# A nanobody against a Chryseobacterium DUF3826 protein

The starting design is a 116-residue nanobody that lies across a largely helical surface of its target, a DUF3826 domain-containing protein from Chryseobacterium. All structures and outcomes here are computed predictions, not assay results. Residues are numbered sequentially along each chain, without an antibody numbering scheme.

Target sequence: MRKLILILLFCIGLNTFAQTGNQVKELFLKIKKDAKIDRNDTAVYDILDEFYNKNLQAENDEMTPETIQRIEKLASNPDTKNLHILLLFLMYQQHISRTSMVGKAPDTEFQTETMTLLENESREIYGKVPAIIYVYKAEALDGAKKKEEAKTVLDQGLKEYPDSVPLKVYRYLNTKDEVLRNDLVKNHPNHWMVQQFGIK

Starting nanobody: EVQLVESGGGQVETGGSLRLSCQASGSVSRLLLMAWFRQRPGKEREFVATILWSTGTTTYGSSVKGRFTISRDNAKSTVYLQMNSLKPEDTAVYYCYALGILSDSWGQGTQVTVSS

Folding the sequences together gives this model.
């Protein structure tokens, strides 16, 4: 399966070692303990949403230098609120990019644990979950051969994001729902995911 | 790209000390954190210590807190792990990790062996 949604942001790293979910949870909890948490500061939430819209929801996936600069400024600023969420998201992105560039399958235990941590933390802090976390968690569960769990995540994501093309595509691929196929073909025929997966 | 080179591993008796080094080269100006992980024989890789670049804040895994200290030398793009009061259960391959805005990297690992 193509990993195009994960390549645009990142340069090549030739490291063959994988992370495990066990090591991620302890690191995350320790970073969270020192984080400046502010449920009213949406800067980190908004940058995850911008990443989603430009890379996944848009008809053609594009990442701009401006988005990269904003991520860098947030991640490098000691006063950034909720920084633990952004750092964990970036660890996920870099893992996917590194494994893709060397032709290795990503560590599905790391993927599912990381996305579960981000889902729970985002819901706790913001009262909602960015769409990209639902997409990535469903992708991780599908890669781990956990089809029923992936369906549950996709159904929840589509309840919150009914216009999400990536969630509709993955949900169609999961159970071949004809209503979803017709929607994707009629309303999003030129979307890069619809074309890549040959839907219709 | 960031390349990481660990050094300082070796064999030591219980109660002894070792200092690991990890030097980053390449595009290191965009570092977000550096960390040490370890993998004991037959076990999953586990978190040891991290230092956040933006704040300088250090954090430690529960099994090493109070015995291990992570520090950095920004001029050399290097992090250190000072390991004191070593125990046989600290025997592992120790890996350096660097997270940057454009990429991450893992070192190849350095062996630490603590004999009884």
């Amino acid at each position: 399966m193509r990993k195009l949604i994960l390549i645009l942001l990142f340069c090549i790293g030739l490291n063959t070692f994988a992370q495990t979910g066990n090591q991620v949870k302890e690191l995350f909890l320790k970073i969270k303990k020192d984080a400046k948490i502010d449920r009213n500061d949406t800067a980190v939430y908004d940058i995850l949403d911008e990443f989603y819209n430009k890379n996944l929801q848009a008809e053609n996936d594009e990442m701009t230098p401006e988005t990269i600069q904003r991520i860098e400024k947030l991640a490098s600023n000691p006063d950034t609120k909720n920084l633990h969420i952004l750092l964990l998201f970036l660890m996920y992105q870099q893992h996917i990019s590194r494994t893709s560039m060397v032709g290795k399958a990503p560590d599905t235990e790391f993927q599912t644990e990381t996305m579960t941590l981000l889902e729970n933390e985002s819901r706790e802090i913001y009262g909602k979950v960015p769409a990209i976390i639902y997409v990535y968690k469903a992708e991780a569960l599908d890669g781990a051969k956990k089809k029923e769990e992936a369906k549950t995540v996709l159904d929840q994501g589509l309840k919150e994001y009914p216009d999400s093309v990536p969630l509709k595509v993955y949900r169609y691929l999961n159970t071949k729902d004809e209503v979803l196929r017709n929607d994707l073909v009629k309303n999003h025929p030129n979307h890069w995911m619809v074309q890549q997966f040959g839907i219709k | 790209e960031v390349q990481l080179v660990e050094s300082g591993g070796g064999q030591v008796e219980t109660g002894g000390s070792l200092r690991l080094s990890c030097q980053a080269s390449g595009s290191v100006s965009r570092l977000l954190l550096m960390a040490w992980f370890r993998q004991r024989p037959g076990k999953e890789r586990e978190f040891v210590a991290t230092i956040l670049w933006s704040t300088g804040t250090t954090t430690y895994g529960s099994s090493v807190k109070g015995r291990f200290t992570i520090s950095r030398d920004n001029a050399k793009s290097t992090v250190y792990l000072q390991m004191n009061s070593l125990k046989p259960e600290d025997t592992a391959v120790y890996y350096c990790y660097a997270l940057g805005i454009l990429s991450d990297s893992w070192g190849q690992g350095t062996q630490v062996t603590v004999s009884s």

CDR3 sets Tyr97, Leu99 and Ile101 against a patch that includes the target's Ile71, Leu90 and Met91, while its Asp104 forms a salt bridge with the target's Arg98. In CDR1, Arg30 pairs with the target's Glu72. CDR2 reaches the target's Asp34, Ser76 and Pro78, and the framework covers target residues Gln23, Glu26, Leu27 and Lys30. Each round edits the nanobody, starting from the best design so far.

## The three CDR loops

Round 1 combines R30H, S54K and D104S, for a large predicted loss. The variant has no reliable placement on the target. It gives up the charged partners of the target's Glu72 and Arg98 and lengthens the side chain beside Ser76, but these effects cannot be separated.

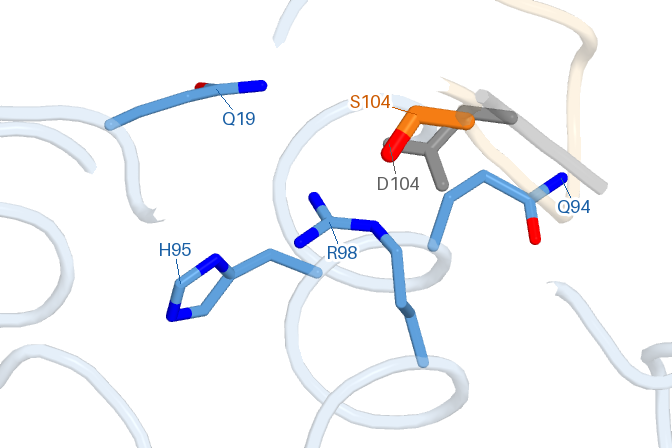
D104S overlaid on the earlier pose near Gln94 and Arg98, with the old side chain gray, the new one orange and target residues blue. Each close-up shows one of several predicted models, with close polar atoms joined by dashes; a bond that most other predictions lack is treated as absent in the text.

Round 2 tries R30Y, L99F and S105D, and the predicted loss is again large. No convincing complex forms. Tyrosine cannot make a salt bridge with the target's Glu72, and phenylalanine may crowd Met91 and Gln94. The nanobody's Ser105 had no stable contact to lose.

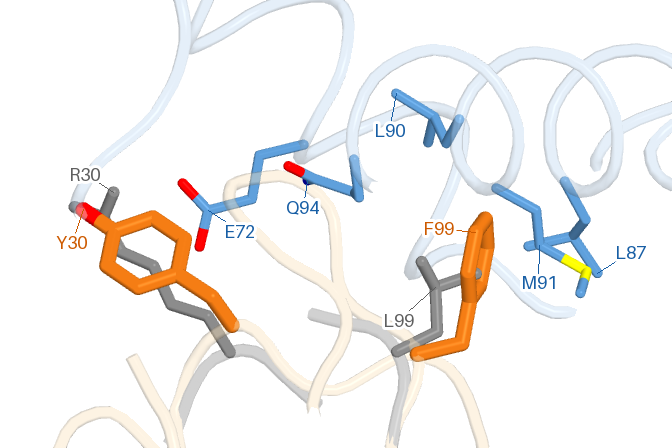
L99F and R30Y overlaid on the earlier pose near Glu72, Met91 and Gln94.

In round 3, L52I, T57Y and L102F bring a heavy predicted loss, with placement uncertain. The nanobody's Leu52 and Leu102 only grazed the target, while Thr57 rested against its Asp34. The new rings may need more room than these sites offer.

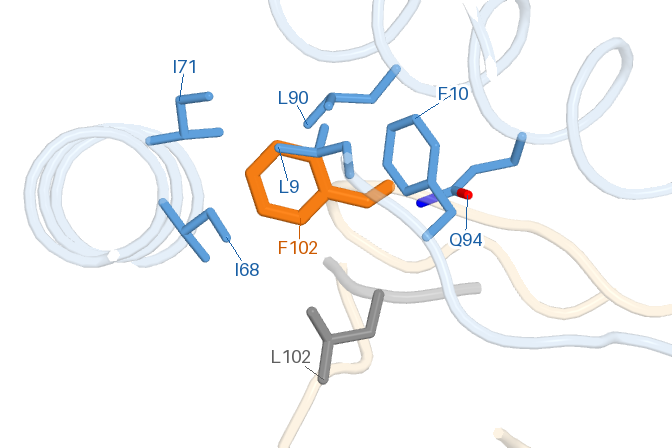
L102F overlaid on the earlier pose near Ile68 and Gln94.

## CDR3 and the surface around Gln94

Round 4 makes I101P, L102V and S103I, at a large predicted loss and without a dependable pose. Ile101 lay against the target's Ile71, Glu72 and Leu90, and its backbone hydrogen-bonded to Gln94. Proline restricts the backbone and lacks an amide hydrogen, so it could disturb this arrangement.

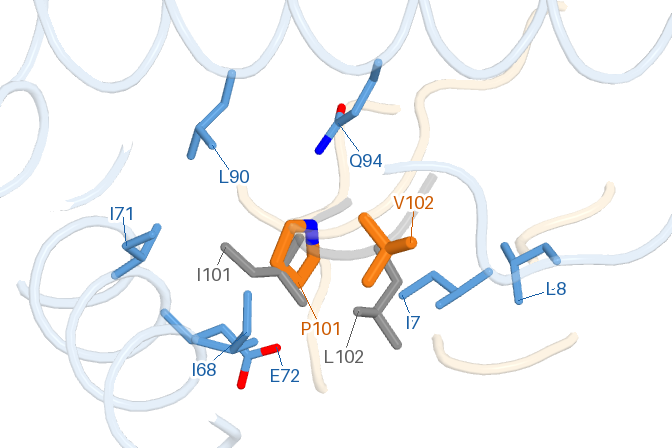
I101P and L102V with Ile71, Glu72, Leu90 and Gln94.

T55S, Y97F and G100L give a steep predicted loss in round 5, leaving the complex unresolved. The first two trim residues touching the target's Pro78 and Met91. The third replaces a glycine near Gln94, whose flexibility the loop may need.

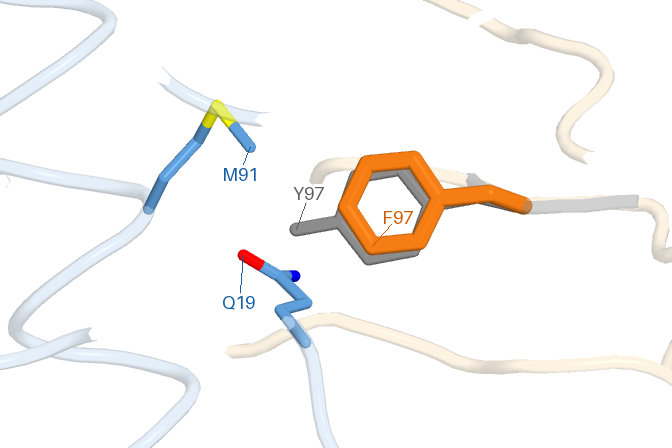
Y97F overlaid on the earlier pose near Gln19 and Met91.

Round 6 introduces L52V, S103T and D104T, another large predicted loss with no settled pose. The first two positions made only slight contact. Removing the charge that paired with the target's Arg98 is a plausible cause, though it is not tested alone.

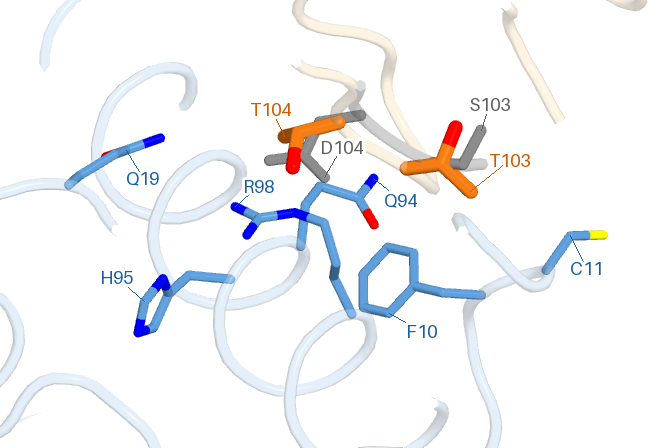
D104T and S103T overlaid on the earlier pose near Gln94 and Arg98.

With S54E, L102T and S103G, round 7 shows a large predicted loss and no trustworthy placement. Glutamate puts a negative charge beside the target's Ser76, near the acidic Glu72, and glycine may loosen CDR3. The light contacts being replaced do not explain so large a drop.

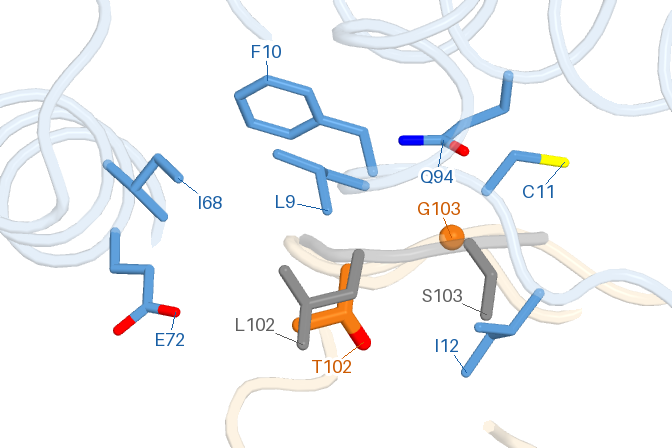
L102T and S103G with Ile68, Glu72 and Gln94.

## The Leu87 and Met91 patch

Round 8 applies L32W, T57N and L99R, and the predicted loss is severe. The leucines covered the target's Ala75, Leu87 and Met91. Bulky tryptophan and charged arginine may suit this nonpolar surface poorly, although no firm pose is available to check.

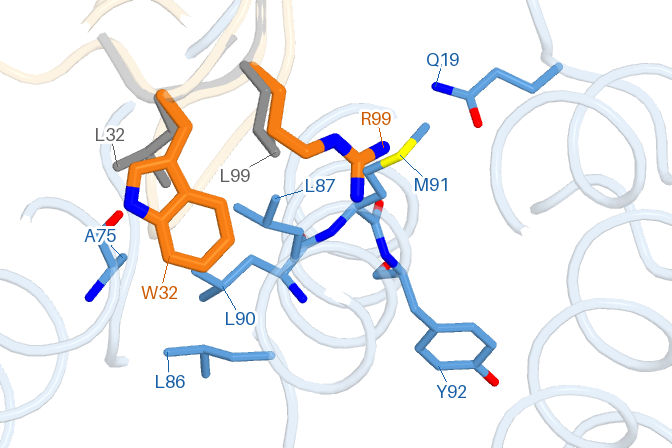
L32W and L99R overlaid on the earlier pose near Ala75, Leu87 and Met91.

Round 9, with L99A, I101L and D104N, gives a probable predicted loss. The nanobody shifts to a different pose. Ala99 leaves the target's Met91 and Gln94 and merely brushes Cys11 and Gly13, while Asn104 has no lasting contact. Leu101 still meets the target's Ile71, Glu72 and Leu90 and adds Phe10, but its backbone bonds to Cys11 instead of Gln94. These new contacts apparently fail to replace the old ones.

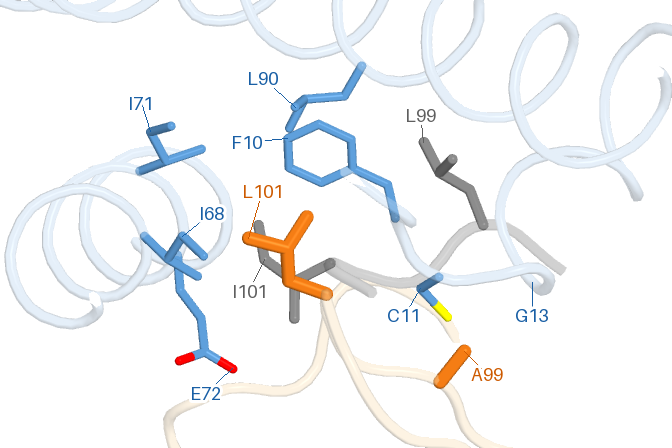
I101L and L99A with Phe10, Cys11, Ile71 and Leu90.

Y97R, L99F and L102F produce a large predicted loss in round 10, with no credible pose. A charge replaces the ring against the target's Met91, and two leucines become bulkier, which may spoil the fit of CDR3.

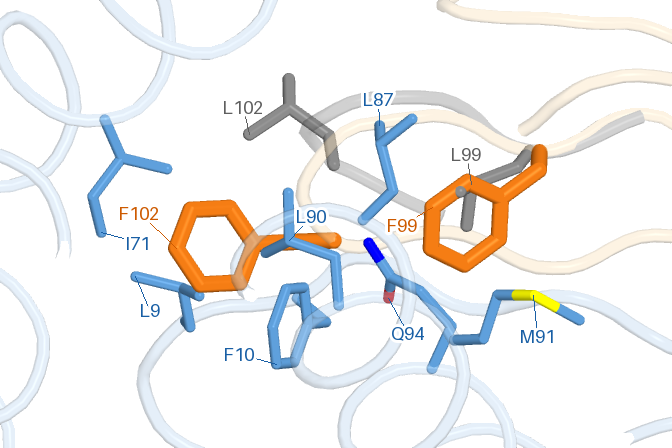
L99F and L102F overlaid on the earlier pose near Leu90, Met91 and Gln94.

## The edges at Glu72, Asp34 and Ser76

Round 11 combines R30H, T57G and T58R, for a predicted gain. His30 stays against the target's Glu72, exchanging the salt bridge for a hydrogen bond. Gly57 only skims the target's Asp34, while Thr55 gains a hydrogen bond to it, perhaps because glycine lets CDR2 settle differently. Arg58 finds no stable partner. No single edit can take the credit, and all three carry forward in the new best design so far.

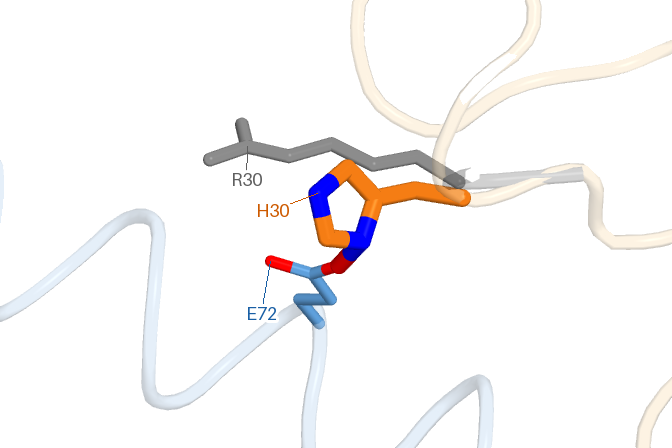
R30H beside Glu72.

Round 12 tries L32Y, G57L and L99V, a large predicted loss with placement in doubt. Valine may fall short of the target's Leu90, Met91 and Gln94, all reached by Leu99. The other edits add bulk near the target's Leu87 and Asp34.

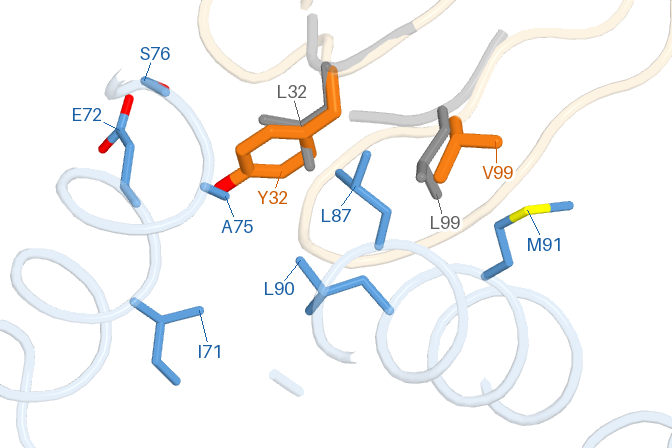
L32Y and L99V overlaid on the earlier pose near Ala75, Leu87 and Met91.

In round 13, S54K, R58T and L102T yield a large predicted gain. Lys54 lies along the target's Ala75 and Ser76, where serine touched Ser76 and Pro78; its long aliphatic stem may suit that surface. Thr102 rests against the target's Ile68, which leucine only grazed, and the restored Thr58 lightly touches Asp34.

Elsewhere, the nanobody's Ile101 reaches Met63, and its Glu44 and Ser62 gain hydrogen bonds to the target's Thr20 and Lys30. In exchange, His30 keeps only its hydrogen bond to Glu72, Leu32 leaves Ala75, and Thr55 loses its bond to Asp34. S54K and L102T each appeared in an earlier losing combination, so their value probably depends on the accompanying residues. This variant becomes the best design so far.

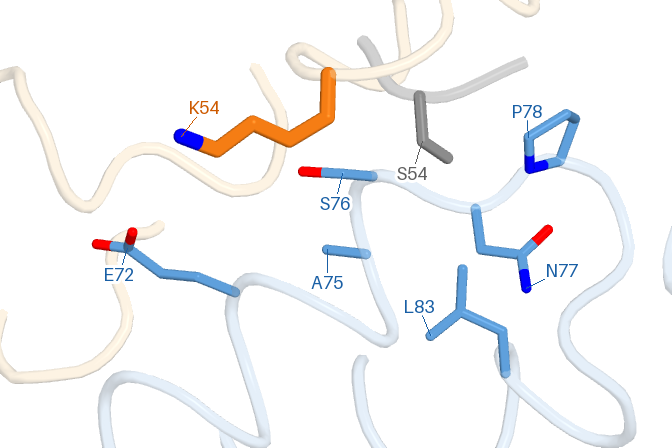
S54K with Ala75, Ser76 and Pro78.

## CDR3 and its neighboring loops

Round 14 makes L33S, I101L and S103G, and a large predicted loss follows, without a reliable pose. Ile101 fitted against the target's Met63, Ile68, Ile71 and Glu72, and leucine branches differently. Glycine may loosen the backbone that bonded to Gln94, while serine removes a nonpolar side chain near the target's Ile31 and Leu87.

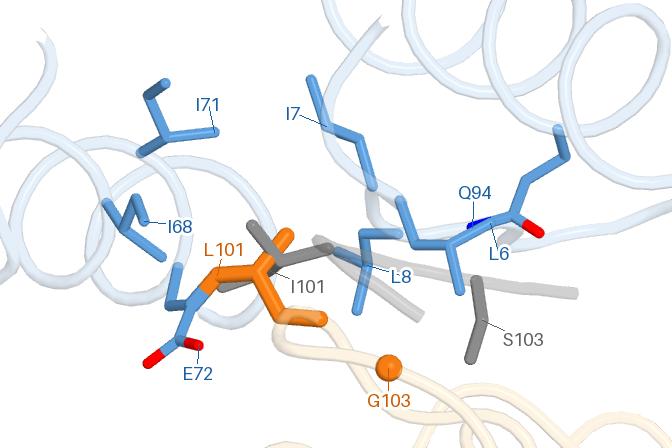
I101L and S103G with Ile68, Ile71 and Gln94.

H30Y, K54E and D104S lead to a heavy predicted loss in round 15, and the complex is poorly defined. The edits replace the hydrogen-bond partner of the target's Glu72, reverse the charge beside Ser76 and remove the salt bridge to Arg98. Any of these could contribute.

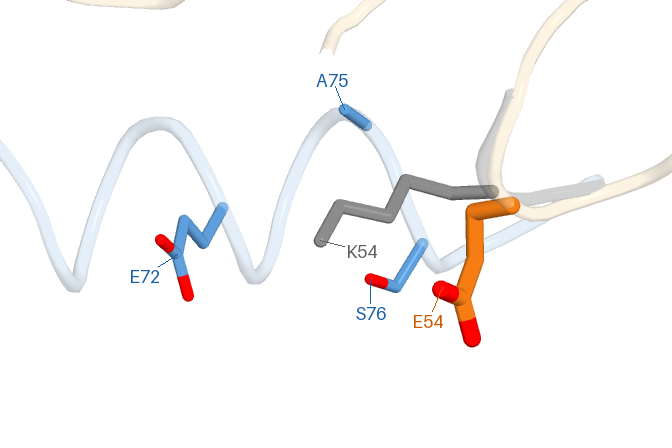
K54E overlaid on the earlier pose near Glu72, Ala75 and Ser76.

Round 16 introduces L33I, K54N and L99Y, with a large predicted loss and no clear placement. Leu99 nestled among the target's Leu87, Leu90, Met91 and Gln94, where tyrosine may be too large. Asparagine also offers less surface than lysine to Ala75 and Ser76.

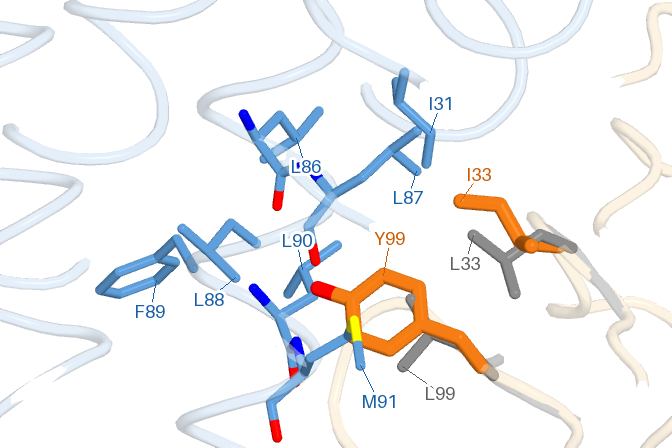
L99Y and L33I overlaid on the earlier pose near Ile31, Leu87 and Met91.

In round 17, T58V, G100A and I101N cause a steep predicted loss, leaving the pose uncertain. Asparagine brings a polar group to a site lined by the target's Met63, Ile68 and Ile71, and alanine may restrict the loop beside it.

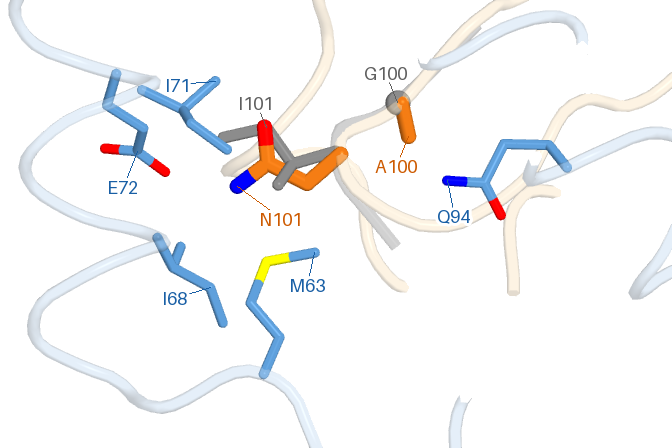
I101N and G100A overlaid on the earlier pose near Met63, Ile68 and Ile71.

## The whole interface

The best design overall comes from round 13. It carries R30H, S54K, T57G and L102T, and shows a large predicted gain over the start, with a confidently modelled interface.

Final nanobody: EVQLVESGGGQVETGGSLRLSCQASGSVSHLLLMAWFRQRPGKEREFVATILWKTGGTTYGSSVKGRFTISRDNAKSTVYLQMNSLKPEDTAVYYCYALGITSDSWGQGTQVTVSS

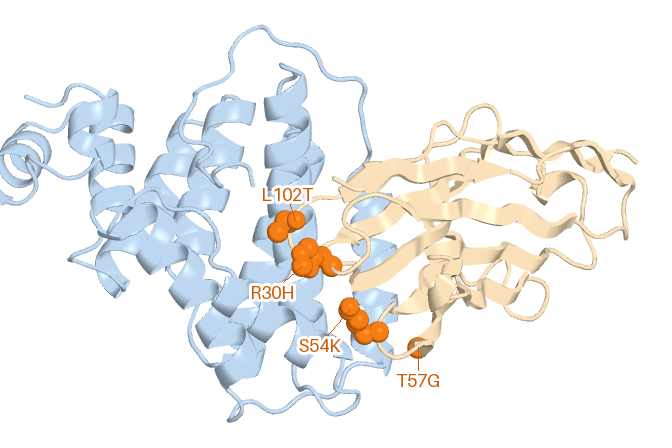
The final complex, with the target pale blue, the nanobody pale orange and the side chains that differ from the start as orange spheres.

Because edits always came in groups, the preferences at individual positions are inferences. The predictions favor an aliphatic center in CDR3: Leu99 against the target's Leu87, Leu90 and Met91, and Ile101 against Met63, Ile68 and Ile71. Around it, they favor Tyr97 on the target's Met91, a flexible Gly100, backbone hydrogen bonds to Gln94, and an acidic Asp104 opposite Arg98.

At the edges, the favored combination has His30 bonding to the target's Glu72, Leu32 on Leu87, Lys54 along Ala75 and Ser76, glycine at position 57, and the small Thr102 against Ile68. The unedited framework, notably Phe37 and Phe47, covers the target's Gln23, Leu27 and Lys30.

The predictions disfavor combinations that change the size or shape of the nanobody's Leu99 or Ile101, remove the charge of Asp104, place large rings at positions 32 or 102, or put glutamate at position 54.